Changing a Nanobody Against Dihydroneopterin Aldolase

The target is dihydroneopterin aldolase from Roseimicrobium: MSGDEIHILGLEMPVRIGVPEAERAAWQTVSADITVTLACAFDKMHDELSDTLDYERAANEATALAASRPRQLLETLAADLVGHFLQDERVRAVEVLLRKRILPHTDAVAVRMRRERPGTR
The starting template is a nanobody, numbered sequentially along its chain: QVQLQESGGGLVQPGGSLRLSCAASGRTFRIIETGWFRQAPGKGREFVASISSSGGSTDYTDSVKGRFTISRDNAKNTMYLQMNNLKPEDTATYYCARLDEDDDYPLGLTLLHWGQGTQVTVSS

Structure prediction before any mutation:
């Protein structure tokens, strides 16, 4: 199977996140880059939405999941997002890169998580 | 399962007022923290206001403090956003959302679904 990739880049999501309770109680913005590999290669599709990831729905569901509850760690949010995308059996692999501005002299602190469906070669 | 439906948007002039409604059906509304979010063209969805299940605790983003008031009527299963002194920068699609998640993660079945939203346009 191919390594063809779908990218949702720079998805801004409202979140409540942080180890200190006061930080976690406040709404913040986290940015996500989400990379999905489908089982179906692009050149095997038939130019129909049902052949591919619905990008708008995927972005909206990721944003809803991010907003849904407080979390202490960016790693937990990454794991939740990866698990969500892998519920779609058409998804072979997913990578999530989350960025949060938390330090005064950095652009962001980031976490990246990648998972593949077992049995892919 | 709770379904949320937004209404009350429209076109207003700067300085005008609107009242948005978020009607819930299904599960008891009183046990759910709920909130309003908005999305302006070309921007991400941002938090506007939230209210606790009891109505005793509210939170607002800084740009709306003093102008917007969130409230709920648990007898009617409805949350409201009163928007006063509206400004062009308040122009957006407004969405209500359930903020509490059941402990059924990671099934994705507890995802907060965004509805269609209600459009607020502030222009002269």
């Amino acid at each position: 199977m191919s390594g063809d990739e779908i990218h949702i880049l720079g998805l801004e999501m409202p979140v409540r996140i942080g180890v200190p309770e006061a930080e976690r109680a406040a709404w913040q913005t986290v940015s996500a880059d989400i990379t999905v590999t489908l089982a179906c290669a692009f050149d095997k599709m038939h130019d129909e939405l049902s052949d591919t990831l619905d990008y708008e729905r995927a972005a909206n569901e990721a944003t809803a999941l991010a907003a849904s509850r407080p979390r202490q760690l960016l790693e937990t949010l990454a794991a939740d997002l990866v698990g969500h995308f892998l519920q779609d059996e058409r998804v072979r692999a997913v990578e999530v890169l989350l960025r949060k501005r938390i330090l005064p002299h950095t652009d962001a602190v980031a976490v990246r998580m990648r998972r593949e469906r077992p049995g892919t070669r | 399962q709770v379904q949320l439906q937004e209404s009350g948007g429209g076109l207003v002039q700067p300085g005008g007022s609107l009242r948005l409604s978020c009607a819930a059906s299904g599960r008891t509304f009183r046990i759910i923290e709920t909130g309003w979010f908005r999305q302006a063209p070309g921007k991400g969805r941002e938090f506007v206001a939230s209210i606790s299940s009891s109505g005793g605790s509210t939170d607002y983003t800084d740009s709306v403090k003093g102008r917007f008031t969130i409230s709920r009527d648990n007898a009617k299963n409805t949350m409201y956003l009163q928007m006063n002194n509206l400004k062009p920068e308040d122009t957006a699609t407004y969405y209500c959302a359930r903020l509490d998640e059941d402990d059924d993660y990671p099934l994705g079945l507890t995802l907060l679904h965004w509805g269609q939203g209600t459009q607020v346009t502030v222009s002269s």
Every structure and every binding effect described here is computed, not measured.

1. The first mutant carries Glu33→Gln in CDR1, plus Leu99→Glu and Gly108→Val in CDR3, the long third binding loop. In the template, Glu33 forms a salt bridge with the target's Arg16, Leu99 only grazes the target's Ser68, and Gly108 has no steady contact. Is this trio something I'd regret ordering, binding-wise?
Prediction: Probably; binding gets much worse. The model settles on no reliable pose, so new contacts can't be read. One likely factor is that Gln33, being neutral, cannot keep a salt bridge with Arg16, though the three replacements are not separated.

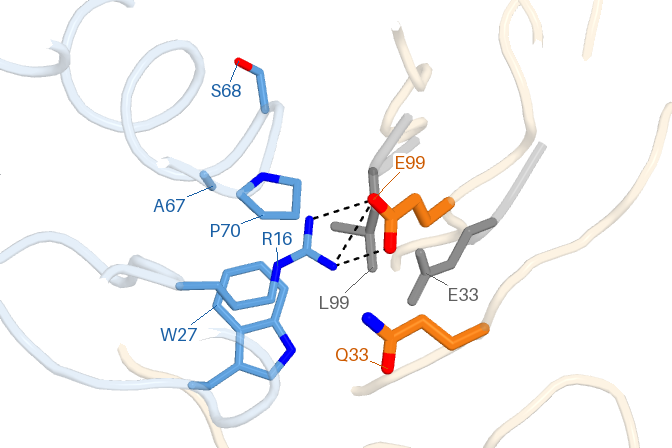
Close-up of Leu99→Glu and Glu33→Gln, old side chains gray and new ones orange, near the target's Arg16, Trp27, Ala67, Ser68 and Pro70 in blue. Dashes in these pictures mark polar contacts in a single prediction; the text goes by what most predictions agree on, which may be fewer bonds.

2. The next mutant combines Leu99→Trp and Tyr105→Val, both in CDR3. Leu99 has only its slight touch on the target's Ser68, and Tyr105 reaches nothing steadily. I'd be very thankful if you could tell me whether this mutant loses or gains affinity relative to the template.
Prediction: It gains affinity, by a large margin, and both replacements enter the template. Trp99 now lies against the target's Trp27 and Ser68, and its side chain hydrogen-bonds to the backbone of Ala67. Binder Leu112 also gains contact with Ala67, while Leu111 gives up Leu65. Val105 still touches nothing steadily, so the large aromatic Trp99 is the likelier source of the gain, though the pair was not split.

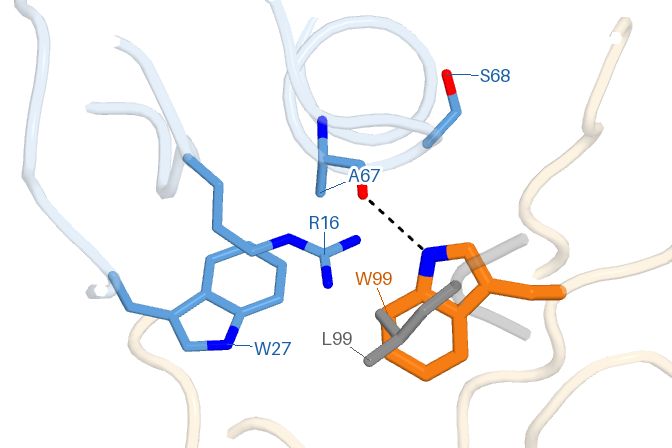
Close-up of Leu99→Trp near the target's Arg16, Trp27, Ala67 and Ser68.

3. Now two acids go into the end of CDR3: Thr110→Asp and Leu112→Asp. Thr110 makes light contact with the target's Ser68, while Leu112 nestles against Ala64, Ala67 and Ser68 on a target helix. Is this mutant an upgrade over the template for binding?
Prediction: No, it's a large downgrade. Both aspartates lack steady contact and the binder shifts. Trp99 moves onto the target's Arg16 and loses its hydrogen bond to Ala67, while the backbone of Asp100 bonds to Arg16. A charged side chain probably suits the alanine-lined patch poorly where Leu112 had been.

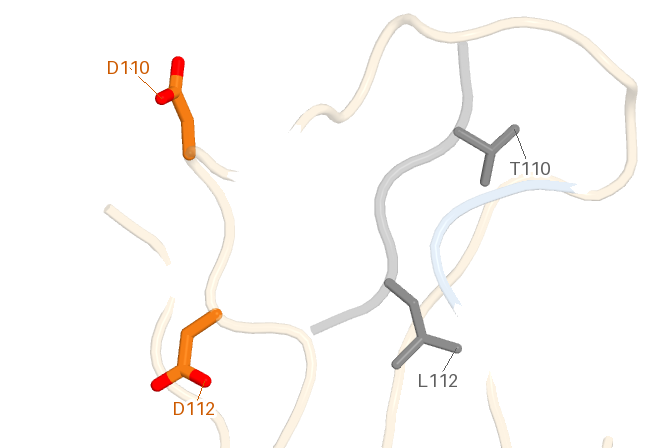
Close-up of Leu112→Asp and Thr110→Asp, with the old binder laid onto the new pose and no target residue near enough to draw.

4. This mutant pairs Trp99→Phe with Leu112→Asp. Trp99 holds the target's Trp27, Ser68 and the backbone of Ala67; Leu112 covers Ala64, Ala67 and Ser68. Claim: this mutant and the template bind the target about equally. True or false?
Prediction: False; the mutant binds far worse. Phe99 keeps Trp27 only, and Asp112 finds no steady partner. The pose moves, bringing Leu111 onto Ser68 but taking Trp114 off the target's Thr63. Phenylalanine is aromatic but has no side-chain group for hydrogen bonding, which may be part of the cost; the charge at 112 may be another.

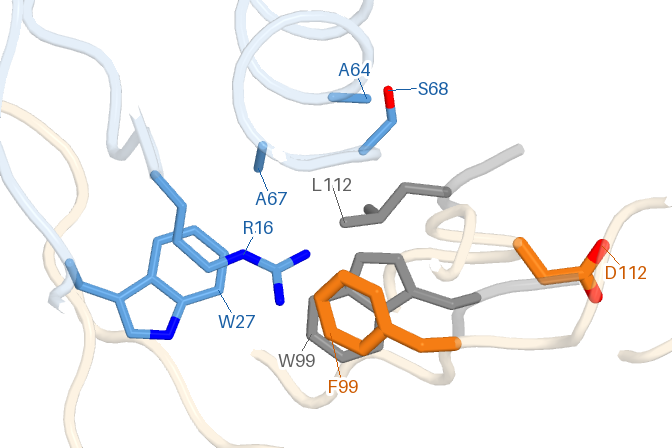
Close-up of Trp99→Phe and Leu112→Asp near the target's Arg16, Trp27, Ala64, Ala67 and Ser68.

5. Here Asp59→Tyr, in CDR2, joins Leu112→Phe. Asp59 merely brushes the target's Trp27, whereas Leu112 rests on Ala64, Ala67 and Ser68. Would you be so kind as to tell me whether this mutant binds the target more tightly or more loosely than the template does?
Prediction: Far more loosely, unfortunately. No dependable pose emerges, so the fate of either contact is unknown. Perhaps the bulkier ring of Phe112 is a poor substitute for leucine, but Tyr59 could share the blame.

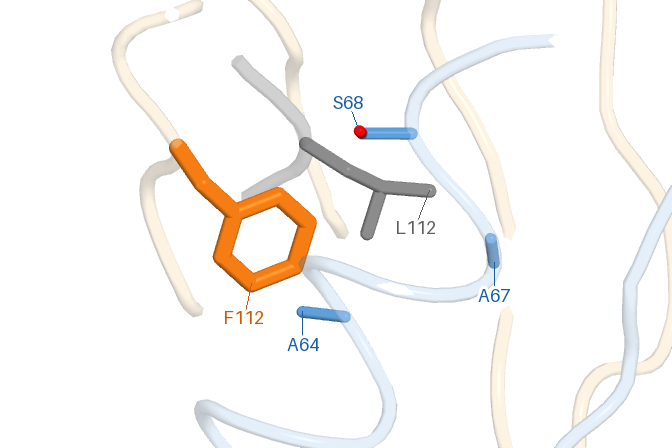
Close-up of Leu112→Phe near the target's Ala64, Ala67 and Ser68.

6. Three replacements come together: Asp59→Leu, Trp99→Ile and Leu112→Gln. The old residues are the one brushing Trp27, the tryptophan on Trp27, Ser68 and Ala67, and the leucine on Ala64, Ala67 and Ser68. State whether this combination is favourable or unfavourable for binding.
Prediction: Strongly unfavourable. Leu59 does pack against the target's Trp27, as does Ile99, but Gln112 has no steady contact. The pose shifts and binder Arg45 settles on Thr63. The likely trouble is that a polar side chain at 112 and a smaller, non-aromatic one at 99 leave the helix poorly covered.

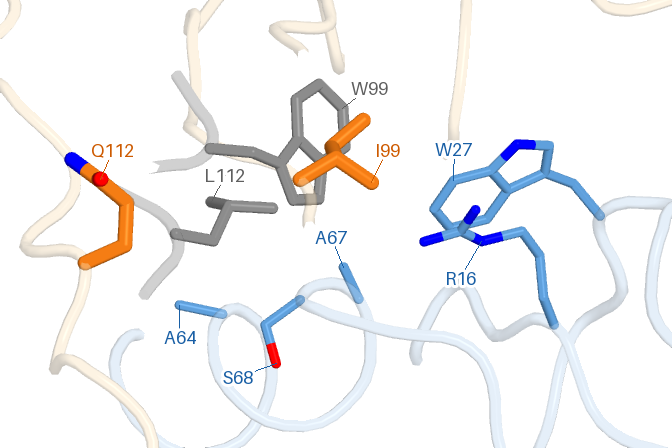
Close-up of Trp99→Ile and Leu112→Gln near the target's Arg16, Trp27, Ala64, Ala67 and Ser68.

7. What about going polar throughout, with Asp59→Asn, Trp99→Gln and Leu112→Ser? Asp59 has only its faint contact with the target's Trp27; Trp99 and Leu112 supply the firmer contacts with Trp27, Ala64, Ala67 and Ser68. Is this mutant something I'd regret ordering?
Prediction: Probably; binding gets much worse. The complex is not modelled reliably enough to list contacts. Swapping two large nonpolar side chains for polar ones plausibly removes greasy contact surface.

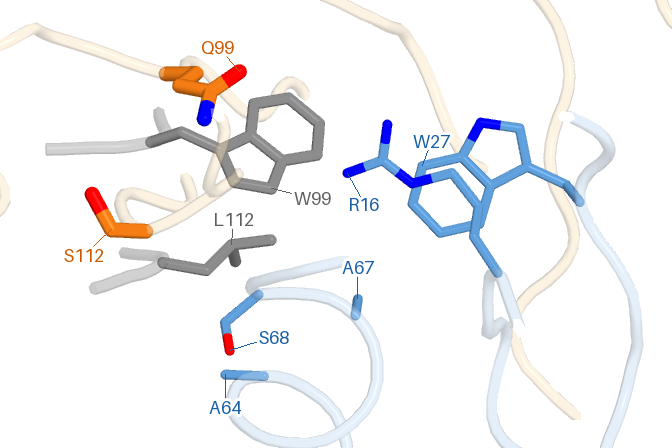
Close-up of Trp99→Gln and Leu112→Ser near the target's Arg16, Trp27, Ala64, Ala67 and Ser68.

8. Trp99 stays this time, while Asp59→Ser and Leu112→Phe are made. Asp59 skims the target's Trp27, and Leu112 sits on Ala64, Ala67 and Ser68. I'd be thankful to know: does this mutant lose or gain affinity relative to the template?
Prediction: It loses affinity, heavily. Ser59 has no steady contact, and Phe112 merely grazes the target's Thr63, having left the alanines. The larger aromatic ring is probably not accommodated where leucine was.

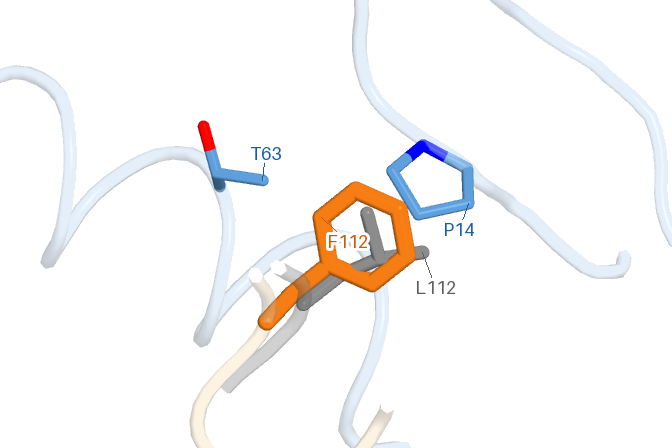
Close-up of Leu112→Phe, with the old binder laid onto the new pose, near the target's Pro14 and Thr63.

9. Both replacements are now conservative: Asp59→Glu keeps the charge, and Leu112→Ile keeps the greasy character. The old contacts are Asp59's light touch on the target's Trp27 and Leu112's packing on Ala64, Ala67 and Ser68. Is this mutant an upgrade over the template?
Prediction: No, it's a large downgrade. Glu59 lightly touches Ala25, Ala26 and Trp27, and Glu33 forms a salt bridge with Arg16 that the template's pose lacks. Yet Ile112 reaches only Ala64 and Ser68, and Trp114 leaves Thr63. Isoleucine's different branching may cost it Ala67.

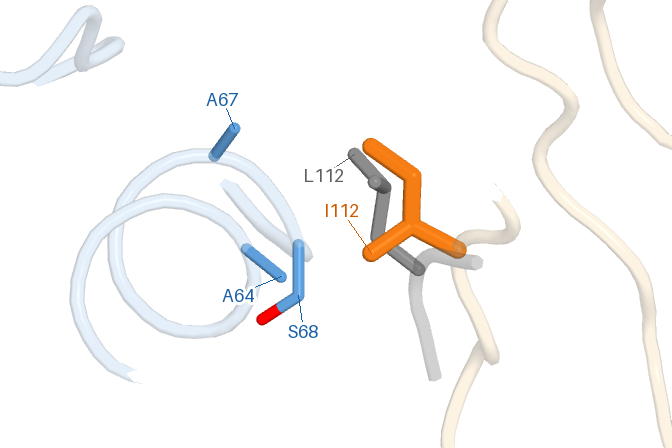
Close-up of Leu112→Ile near the target's Ala64, Ala67 and Ser68.

10. This CDR3 mutant has Val105→Tyr, Leu107→Tyr and Leu111→Met. None of the three old residues has a steady contact with the target. Claim: the mutant and the template bind about equally. True or false?
Prediction: False; the mutant binds better, a plain gain, and all three replacements join the template. The contacts hardly explain it: both tyrosines remain without steady contact, and Met111 only grazes the target's Ser68. The credit cannot be divided among them.

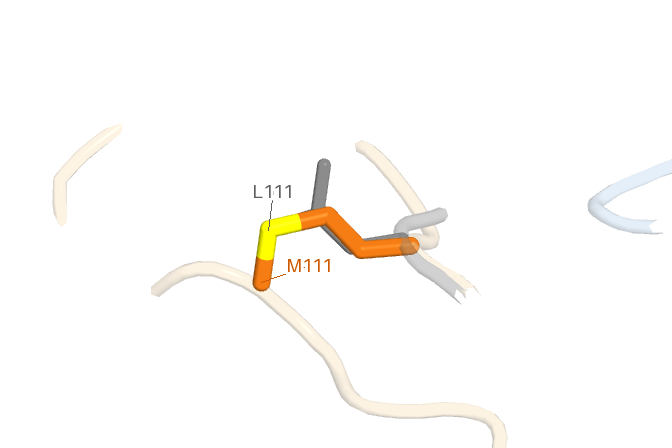
Close-up of Leu111→Met, with no target residue near enough to draw.

11. With Asp59→Ile, Trp99→Ile and Leu112→Val, all three positions become branched and nonpolar. They replace a faint contact with the target's Trp27, the tryptophan on Trp27, Ser68 and Ala67, and the leucine on Ala64, Ala67 and Ser68. Would you kindly say whether this mutant binds more tightly or more loosely than the template?
Prediction: Much more loosely. No trustworthy pose is available to show why. Ile99 and Val112 are both smaller than what they replace, so lost contact area is a reasonable guess.

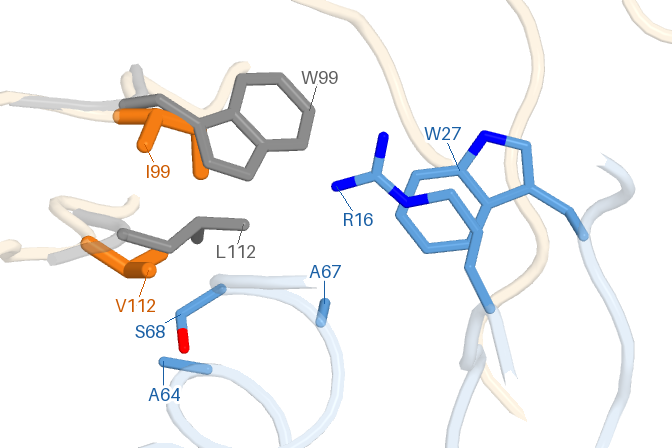
Close-up of Leu112→Val and Trp99→Ile, with the mutant laid onto the template's pose, near the target's Arg16, Trp27, Ala64, Ala67 and Ser68.

12. Only the two main CDR3 contact positions change here: Trp99→Leu and Leu112→Ile. Trp99 engages the target's Trp27, Ser68 and Ala67 backbone, and Leu112 engages Ala64, Ala67 and Ser68. State whether the pair is favourable or unfavourable for binding.
Prediction: Unfavourable, by a wide margin. The model gives no firm placement. Leu99 is nonpolar but lacks tryptophan's aromatic bulk and hydrogen-bonding group, a likely part of the loss.

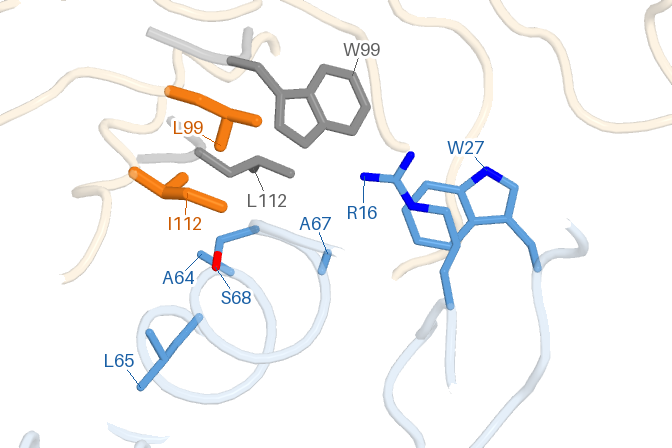
Close-up of Leu112→Ile and Trp99→Leu near the target's Arg16, Trp27, Ala64, Leu65, Ala67 and Ser68.

13. Charges return with Trp99→Arg and Thr110→Asp, alongside Leu112→Val. Trp99 and Leu112 have their usual contacts with the target's Trp27, Ala64, Ala67 and Ser68, and Thr110 lightly touches Ser68. Would I regret ordering this mutant?
Prediction: Probably; binding gets far worse. Its contacts cannot be assigned with confidence. Arg99 would bring positive charge close to the target's own Arg16, which may add repulsion to the loss of tryptophan.

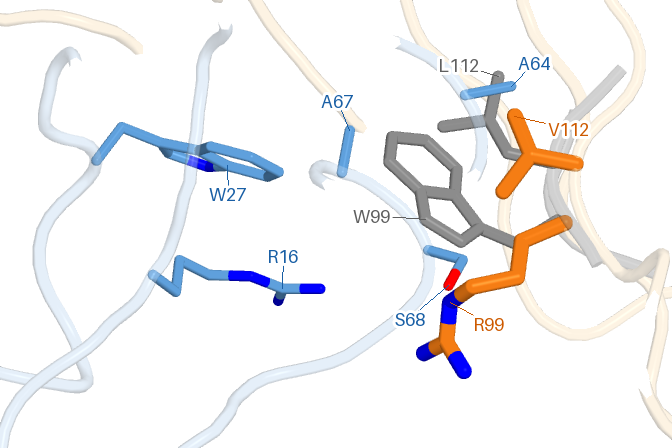
Close-up of Trp99→Arg and Leu112→Val, with the mutant laid onto the template's pose, near the target's Arg16, Trp27, Ala64, Ala67 and Ser68.

14. Can two other aromatics do the work? The replacements are Trp99→Phe, Thr110→Ser and Leu112→Tyr. Trp99 spans the target's Trp27, Ser68 and Ala67, Thr110 skims Ser68, and Leu112 covers Ala64, Ala67 and Ser68. Tell me, please: does affinity rise or fall relative to the template?
Prediction: It falls sharply. Phe99 holds Ala67 and Ser68 but not Trp27; Tyr112 holds Ala64 and Ser68 but not Ala67; Ser110 has no steady contact. The binder shifts, and Leu109 meets Leu65. Aromatic character alone evidently does not restore the template's contacts, perhaps because size and shape differ.

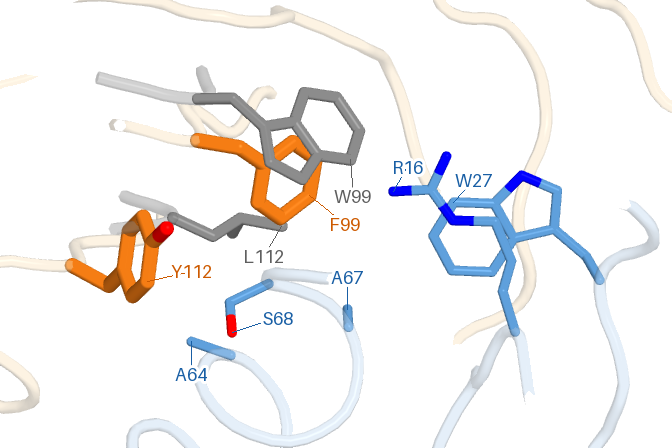
Close-up of Trp99→Phe and Leu112→Tyr near the target's Arg16, Trp27, Ala64, Ala67 and Ser68.

15. A gentler mutant has Thr110→Ser and Leu112→Ile. Thr110 barely meets the target's Ser68, and Leu112 lies on Ala64, Ala67 and Ser68. Is it an upgrade over the template?
Prediction: No, it's a downgrade, plain but not large. Ile112 keeps all three of leucine's neighbours, Glu33 gains a salt bridge with Arg16, and Leu109 packs on Leu65. Against that, Ser110 has no steady contact, the pose shifts, and Trp114 loses both its hydrogen bond to Asn60's backbone and its packing on Thr63. Those losses may outweigh the gains.

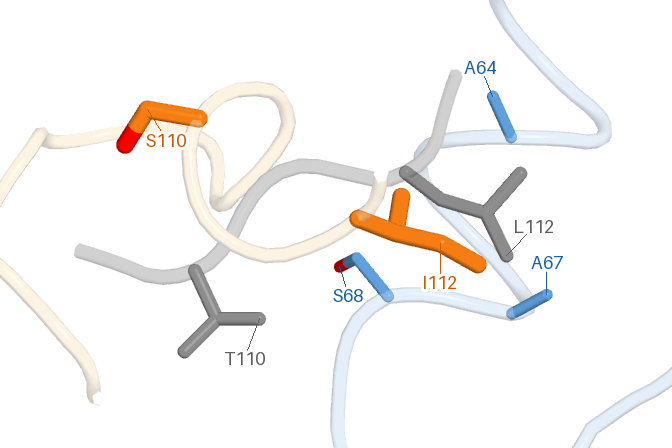
Close-up of Leu112→Ile and Thr110→Ser near the target's Ala64, Ala67 and Ser68.

16. The replacements are Asp59→Gln, Thr110→Ser and Leu112→Phe. Asp59 and Thr110 give only light touches, to the target's Trp27 and Ser68 respectively; Leu112 packs on Ala64, Ala67 and Ser68. Claim: mutant and template bind about equally. True or false?
Prediction: False; the mutant binds far worse. Gln59 hydrogen-bonds to Trp27's backbone, Ser110 grazes Ser68 and Arg69, Phe112 packs on Trp27, Ala67 and Ser68, and Asp103 meets Pro70. But Trp99 loses Ser68 and its bond to Ala67, and Trp114 loses its bond to Asn60. The bulk of Phe112 may come at the expense of the tryptophans.

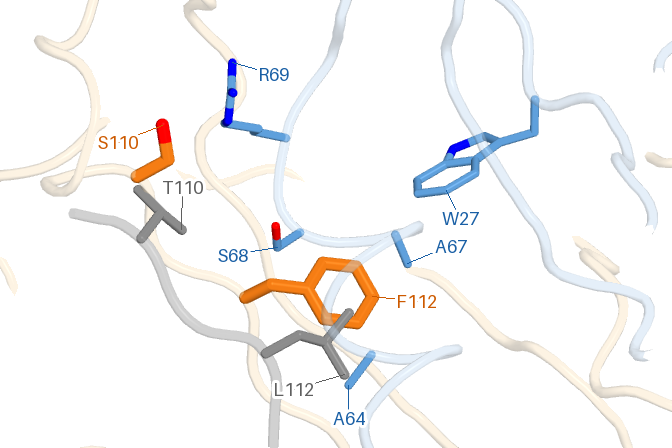
Close-up of Leu112→Phe and Thr110→Ser near the target's Trp27, Ala64, Ala67, Ser68 and Arg69.

17. Finally, Phe29→Gly in CDR1 accompanies Trp99→Leu, with Leu112 left alone. Phe29 has no steady target contact; Trp99 meets the target's Trp27, Ser68 and Ala67. Would you be so kind as to say whether this mutant binds more tightly or more loosely than the template?
Prediction: Much more loosely. Again no reliable pose forms. Losing tryptophan's large aromatic surface is a likely contributor, but Phe29→Gly also removes a big side chain and could matter.

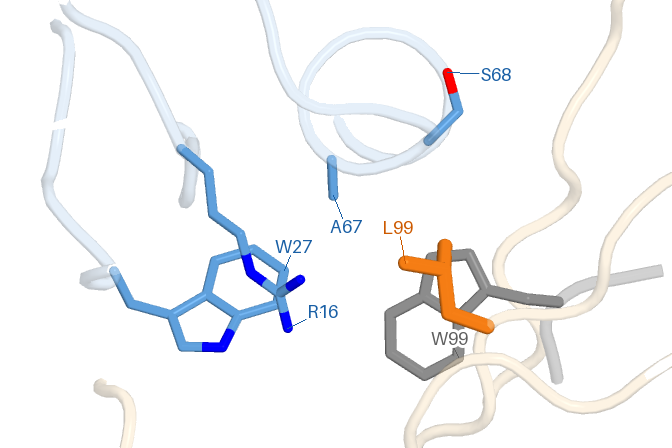
Close-up of Trp99→Leu near the target's Arg16, Trp27, Ala67 and Ser68.

The overall best is the template from the tenth mutant, which differs from the start by Leu99→Trp, Leu107→Tyr and Leu111→Met. It is predicted to bind far better than the start, with moderate confidence in its interface: QVQLQESGGGLVQPGGSLRLSCAASGRTFRIIETGWFRQAPGKGREFVASISSSGGSTDYTDSVKGRFTISRDNAKNTMYLQMNNLKPEDTATYYCARWDEDDDYPYGLTMLHWGQGTQVTVSS

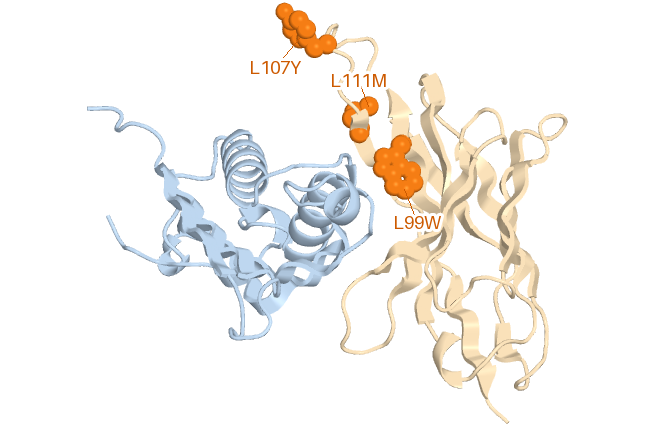
The whole final complex, with the target pale blue, the binder pale orange and the side chains that differ from the start as orange spheres.

What does this target want from a binder? The predictions favor a large aromatic at binder position 99, specifically tryptophan, which can cover the target's Trp27 and Ser68 and hydrogen-bond to Ala67's backbone. Phenylalanine, smaller nonpolar, polar and charged replacements all accompany large losses, though always alongside another change.

At position 112 they favor leucine, a medium-sized nonpolar side chain against Ala64, Ala67 and Ser68. Acidic, polar, aromatic and branched alternatives all come with worse binding; isoleucine gives the mildest loss, in one of its three pairings. None was tried alone.

The framework supplies the rest: Phe37 on Pro14 and Trp27, Phe47 on Trp27, Gly44's backbone bonded to Glu12, Arg45 bonded to Asn60, and Trp114 on Asn60, Thr63 and Ala64. These positions were never varied, so keeping them is prudent rather than proven. Positions 59 and 110 remain unresolved, since each changed only together with 112. Tyr105, Tyr107 and Met111 are worth keeping as a set, even though their contacts don't show why. Above all, avoid charge or polarity at 112, and don't count a new contact as progress if Trp99 or Trp114 loses its hold.